The target was a LysR family transcriptional regulator from Thermoprotei.

Target sequence: MVVCILIMRPKSFSIRVGEKEIEVGWKALEVLRIIRAKGSIRAASEELGLSYRNVIRIVRTLEKDVGGKLVITRRGRGAKAMLTELGEEIVSTYVSSRIEALSARNKIPARVISITSEGLSAIVVAETAPSIVKILITREALNELGIKVNDTVDLVVKASNIAIVK

Starting minibinder: SDDEFIKNMTEALKEYAEKNGYSFEIIWRFYEEKDYDLQIITVIVRDKNGNPVIIVMFFILYVDQ

Predicted complex (target, then binder):
Amino acid sequence: MVVCILIMRPKSFSIRVGEKEIEVGWKALEVLRIIRAKGSIRAASEELGLSYRNVIRIVRTLEKDVGGKLVITRRGRGAKAMLTELGEEIVSTYVSSRIEALSARNKIPARVISITSEGLSAIVVAETAPSIVKILITREALNELGIKVNDTVDLVVKASNIAIVK
Amino acid sequence: SDDEFIKNMTEALKEYAEKNGYSFEIIWRFYEEKDYDLQIITVIVRDKNGNPVIIVMFFILYVDQ
């Protein structure tokens, strides 16, 4: 079973710090977010494919741009990193401002045949016609699965990941 | 959120692999392109013979607005 999920994000963000508005690249914001989530500069390095030294440089550059410390490290064995109050404010703004931007989404024409509402949720049943679907997959995964033209495959999509556009 | 969705799916796949004695692997890759940056998170569950049973790929595309 192969599942491919596309997420779109802005490459940079306008972040307000006090009365000042600065443009910050996604890498710097993701470094801070991962440090908040994992408590580790090494985790940010690993998850972004950046050297430890590059992660430190990215943090220090952003600290200069905002005029304050963003990351605190603790000394000793098992040392962890955490965000300052300013760092936390920036990441919270980033996360709330992050937009699922225009994606290479598949559009599948469908007719709504029933709607069942329960509480704050609804289940929509729709009938689709045959459609060409575009799937983004890595070269590595393609080779490992041995997918070829004319192969039969199953495409699996979670119901909550299907958006209805009218 | 997207972050919670990735976390929850990754954890569910790890639990599934552990329950079945299967292997669990997570790979992070980053690619810089001219018009976008791409982050790929690949989760692979393999059976006891090393055959992939489940592959989940998260493609995170960073684009200009």

All structures and outcomes here were computed, not measured in an assay.

## Mutant 1

Incorporating W28Y+F30L+Q65M was predicted to boost affinity greatly, making this the current lead. Binder F30 had rested against target W26 and K27, whereas L30 met W26 and L50, plausibly a better hydrophobic fit. Binder Y28 stayed against target E46 and E47, and binder M65 against target P10. No single edit could be credited.

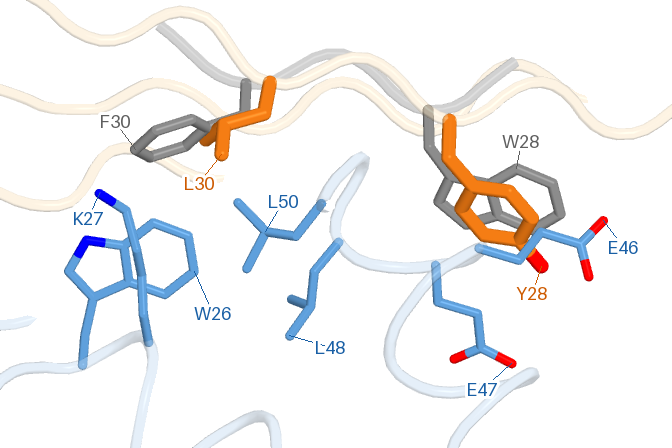
F30L+W28Y near target W26, K27, E46, E47 and L50, with old side chains gray, new ones orange and target residues blue. These views use one predicted model apiece and draw its polar contacts as dashes; the discussion ignores those that don't recur across predictions.

## Mutant 2

The complex bearing E32R+V53W was predicted to be far looser than with the current lead, and had no reliable pose. Binder E32 had formed a salt bridge with target K27, which arginine would probably repel. Binder V53 had made a backbone hydrogen bond to target M1, and tryptophan's effect there was unclear.

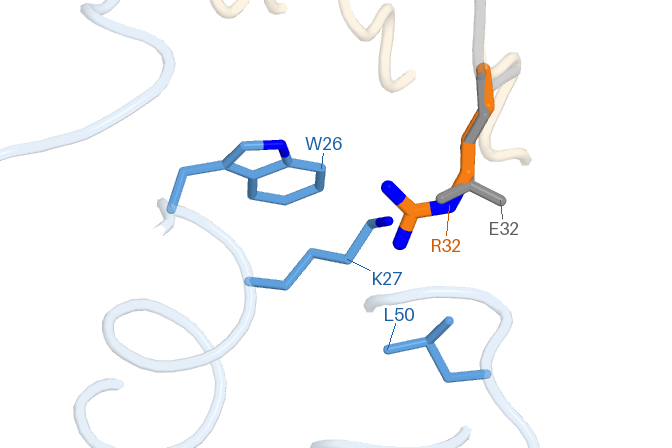
E32R, laid onto the earlier pose, near target W26, K27 and L50.

## Mutant 3

M57F+L61Y seemed to help predicted binding, and both were carried forward. These positions in the binder's third strand kept their backbone hydrogen bonds to target V3, I5, I7 and R9. Binder F57 covered target V2 as well as C4. Binder Y61 kept leucine's contact with target L136, added L6 and T138, and hydrogen-bonded to the T138 backbone. The rings probably buried more surface beside the paired strands.

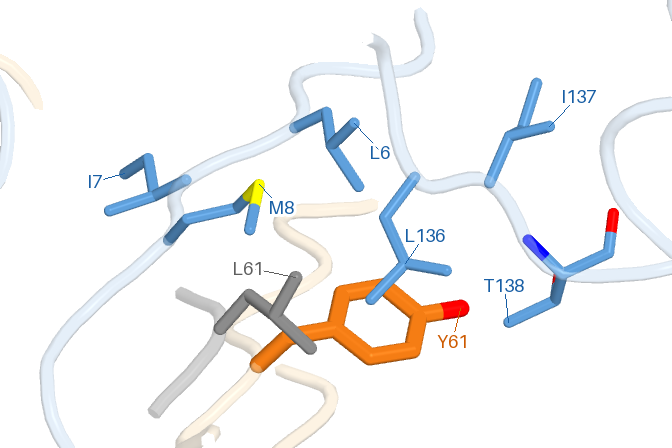
L61Y beside target L6, L136 and T138.

## Mutant 4

Y61R+Y62K+M65K, compared with the current lead, produced much looser predicted binding, with no dependable placement. Binder Y61 had lain against target L6 and L136, binder Y62 against target R9, K11 and W26, and binder M65 against a patch including target R9 and R105. The new positive charges probably suited these hydrophobic and basic surroundings poorly.

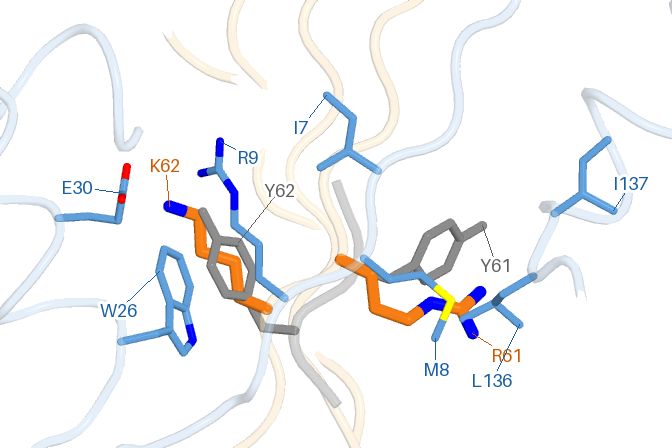
Y61R+Y62K, laid onto the earlier pose, near target R9, W26 and L136.

## Mutant 5

Incorporating S1A+D3E+M65A was predicted to reduce affinity sharply. In the binder's helix, E3 kept the salt bridges to target R33 and R98 but lost the one to R9. Binder A65 gave up methionine's packing, while binder A1 only grazed target N161. Either loss could have been responsible.

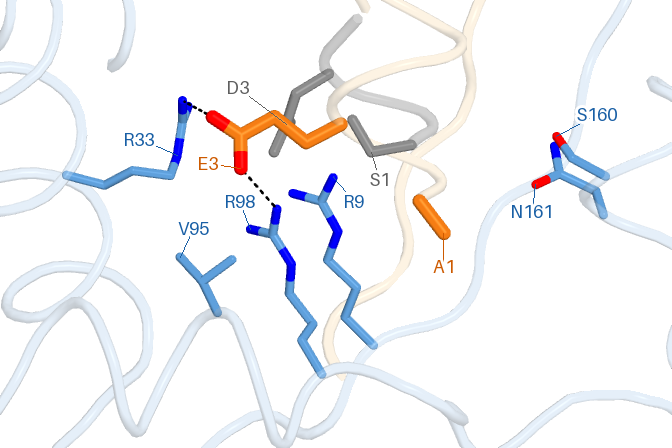
D3E+S1A with target R9, R33, R98 and N161.

## Mutant 6

With L30F+E32K+F59Y, the modelled complex was far looser than with the current lead. Binder K32 lost the salt bridge to target K27, making charge reversal a suspect, as in mutant 2. Binder F30 added contact with target K27, and binder Y59 with target L6, so more contact did not ensure a better result.

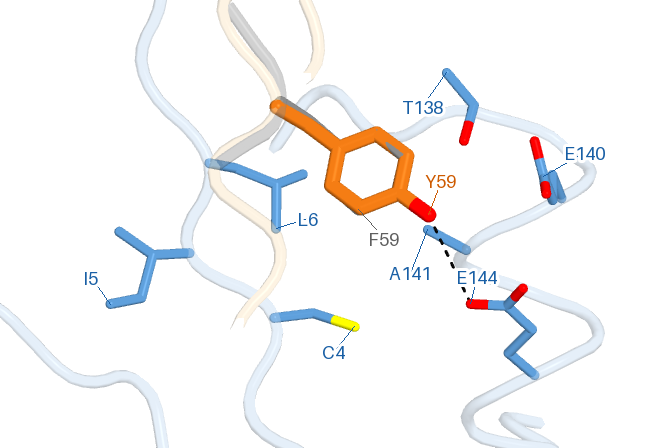
F59Y beside target C4, I5 and L6.

## Mutant 7

D2N+L30F+I54A+F57N seemed to hurt predicted binding badly. Binder N2 lost salt bridges to target R9 and R98, binder F30 shifted from target W26 to K27, and binder A54 scarcely reached target M1. Binder N57 kept its backbone bonds but no longer covered target V2 and C4, suggesting that strand pairing needed hydrophobic support.

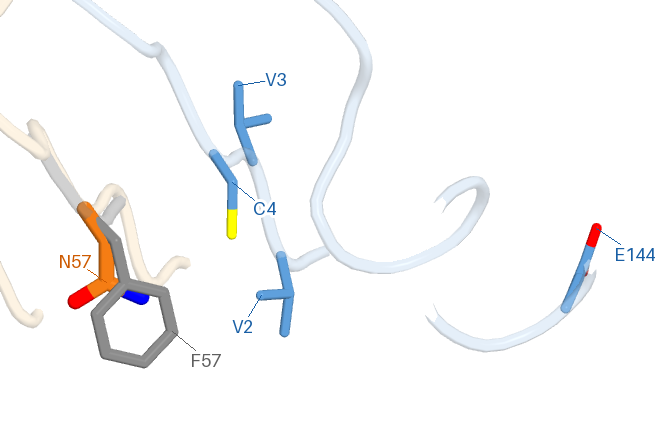
F57N beside target V2, V3 and C4.

## Mutant 8

Against the current lead, D35N+Y61E+Y62F produced much looser computed binding. Binder E61 traded target L6, L136 and T138 for M8, bringing a charge to a largely nonpolar patch. Binder F62 kept its packing and added target E30, but lost the hydrogen bond to target R9. Binder D35 had only brushed target K11 and probably mattered less.

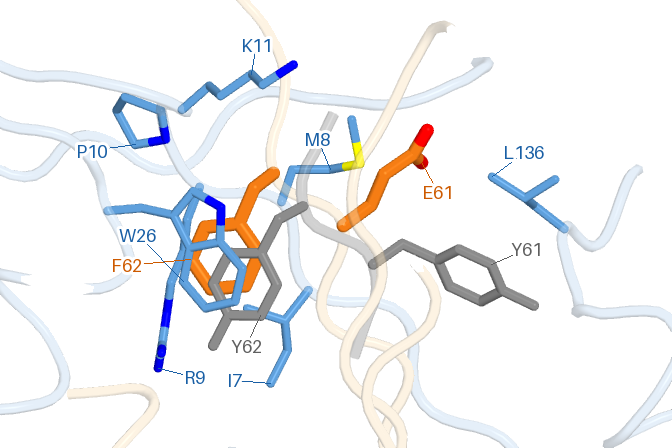
Y61E+Y62F among target M8, R9, K11, W26 and L136.

## Mutant 9

Incorporating K7E+Q39L+V53T+V56F was predicted to boost affinity, and this became the current lead. Binder E7 formed a new salt bridge with target K38. In the second strand, binder L39 exchanged a hydrogen bond to the target E47 backbone for hydrophobic contact with target L48. Binder T53 and F56 kept their partners, target M1 and V3. Together the gains apparently outweighed binder D2 losing target R98 and binder M9 losing target I5.

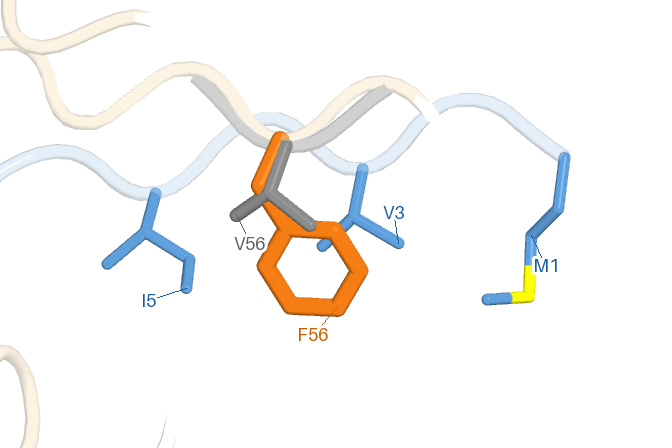
V56F near target M1, V3 and I5.

## Mutant 10

The complex bearing L30Y+T53I+I55V+Y62E was expected to be far looser than with the current lead, and its geometry was uncertain. Binder Y62 had hydrogen-bonded to target R9 and lain against K11 and W26. Despite those basic neighbours, glutamate may have been a poor substitute for the ring, though the other edits could have contributed.

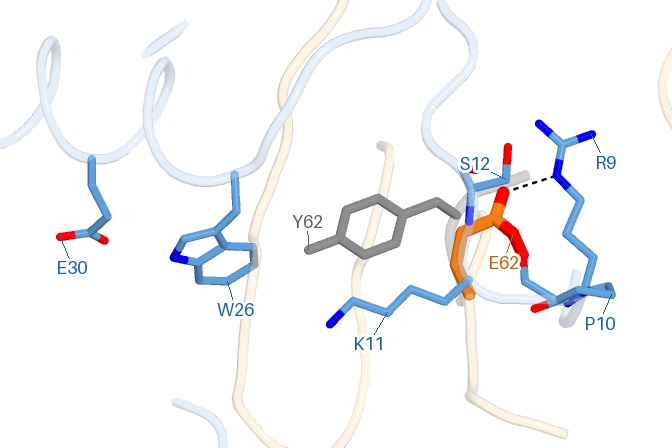
Y62E near target R9, K11, W26 and E30.

## Mutant 11

D2S+Y36L+L39I seemed to hurt modelled binding. Binder S2 gained hydrogen bonds to target R9 and E100, and binder I39 reached target W26 as well as L48. Binder L36 lost a marginal contact with target K11, and binder V63 came off target M8. These mixed changes did not explain the decline.

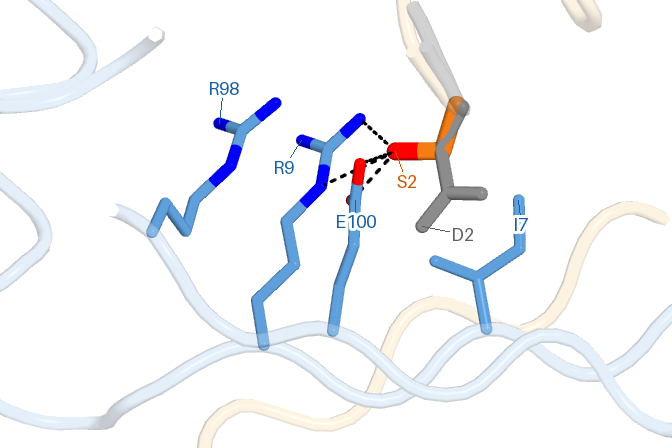
D2S near target I7, R9 and E100, with the old binder laid onto the new pose.

## Mutant 12

E32F+F59H+D64E produced far looser predicted binding than the current lead. Binder F32 lost the salt bridge to target K27, again pointing to a need for the acid. Binder H59 still touched target C4 and L6, though with a more polar ring, and binder E64 remained peripheral.

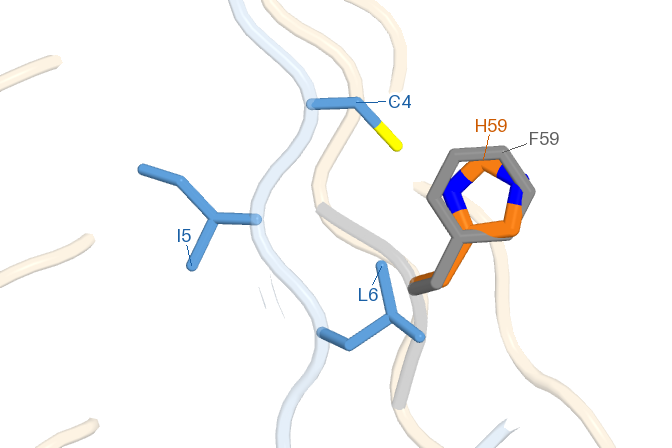
F59H beside target C4, I5 and L6, with the old binder laid onto the new pose.

## Mutant 13

Incorporating D37Q+F59L was predicted to reduce affinity. Binder Q37 preserved the hydrogen bond and packing with target W26. Binder L59 held its backbone bonds but lost side-chain contact with target C4 and L6, so the smaller residue there was the likelier cause.

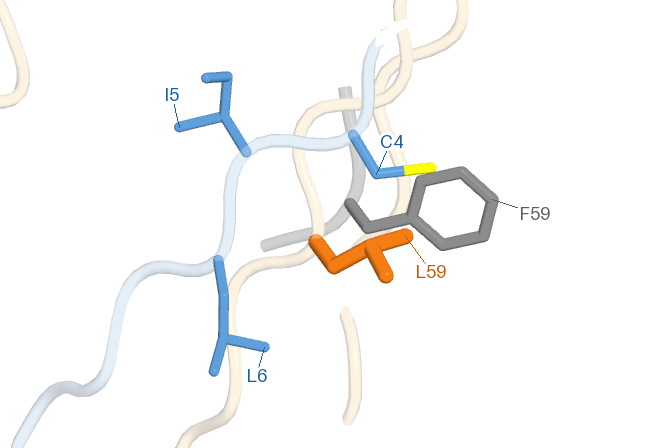
F59L beside target C4, I5 and L6.

## Mutant 14

With D3N+I6V+F59Y+D64K, the computed complex was looser than with the current lead. Neutral binder N3 lost the salt bridges to target R9, R33 and R98, though it hydrogen-bonded to R98. Binder V6 hardly reached target I7, binder Y59 lost its packing against target C4, and binder E7 switched from target K38 to R33. A less firmly anchored helix was one plausible cause.

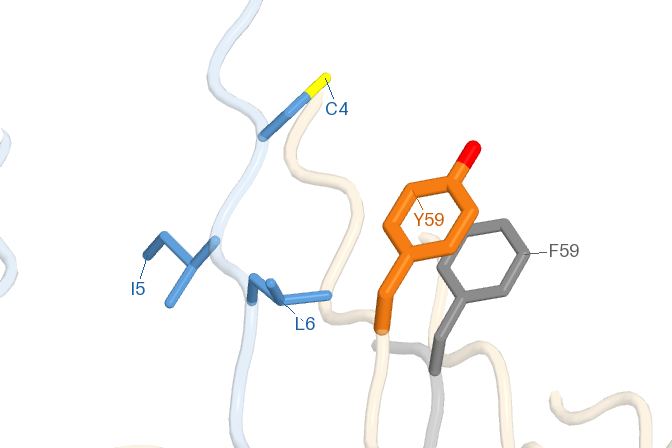
F59Y with target C4, I5 and L6.

## Mutant 15

I6M+L39F+I60M+Y62R seemed to hurt predicted binding severely, leaving no trustworthy pose. Binder I6 and I60 had both contacted target I7, and binder L39 had met target L48. Reshaping these side chains may have spoiled the fit, while binder R62 would have put positive charge near target R9 and K11.

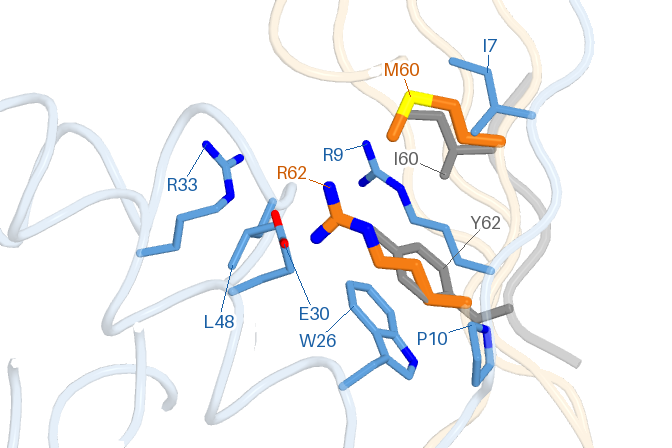
Y62R+I60M, laid onto the earlier pose, near target I7, R9 and W26.

## Mutant 16

Compared with the current lead, Y28N+T53I+Y62E produced much looser modelled binding and no settled pose. The edits removed the ring of binder Y28, which had lain against target E46 and E47. T53I+Y62E had also appeared in mutant 10, casting suspicion on that pair without separating its members.

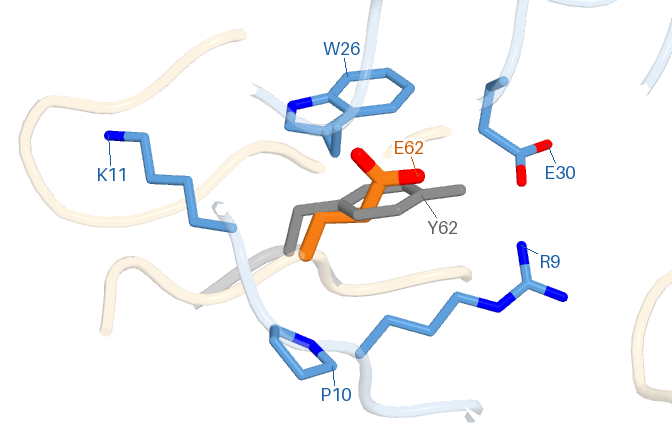
Y62E, laid onto the earlier pose, near target R9, K11 and W26.

## Mutant 17

Incorporating F56Q+F59L+Y62L was predicted to reduce affinity greatly, and the binder could not be placed reliably. Its third strand lost rings that had covered target V3, C4, L6 and W26. F59L had been compatible with a pose in mutant 13, suggesting that the other edits added to the damage.

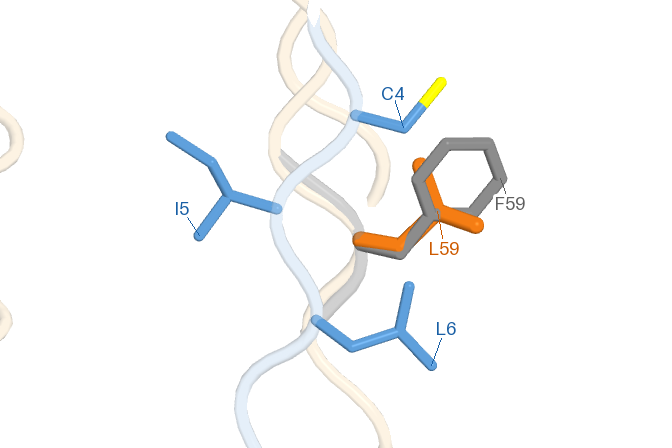
F59L, laid onto the earlier pose, beside target C4, I5 and L6.

## Final design

The best design overall was mutant 9, carrying K7E+W28Y+F30L+Q39L+V53T+V56F+M57F+L61Y+Q65M. Its predicted binding was far better than the starting design's, with a confidently modelled interface. In this complex, binder Y61 lay against target L6 and M8 rather than L136 and T138.

Final sequence: SDDEFIENMTEALKEYAEKNGYSFEIIYRLYEEKDYDLLIITVIVRDKNGNPTIIFFFFIYYVDM

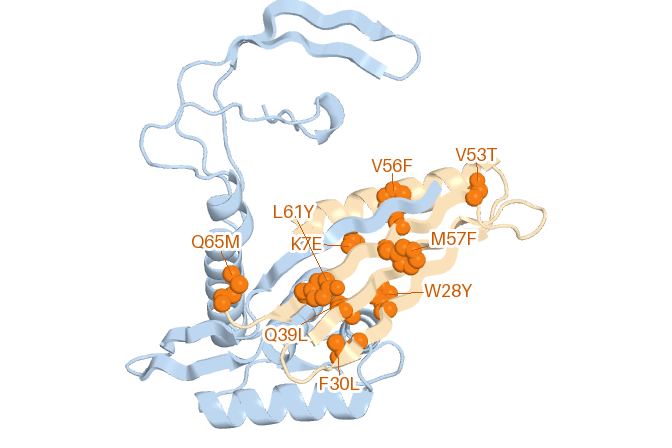
The final complex, with the target pale blue, the binder pale orange and side chains changed from the start as orange spheres.

## What the predictions favored

The predictions favored a binder strand, positions 53 to 63, paired by its backbone with target M1 through K11 and reinforced by aromatic side chains. Phenylalanine suited binder positions 57 and 59, over target V2, C4 and L6, and tyrosine suited binder positions 61 and 62. Every mutant without an aromatic ring at 62 lacked a reliable pose.

Around that strand, they favored binder leucines at 30 and 39 for target W26, L48 and L50, and binder I6 for target I7. Acids at binder positions 3, 7 and 32 complemented the target's arginine cluster (R9, R33, R98), K38 and K27, respectively.

They disfavored removing the acid at binder position 3 or 32, smaller or more polar residues at 57 and 59, and either charge at 61 or 62. Because every mutant combined edits, each of these preferences remained an inference.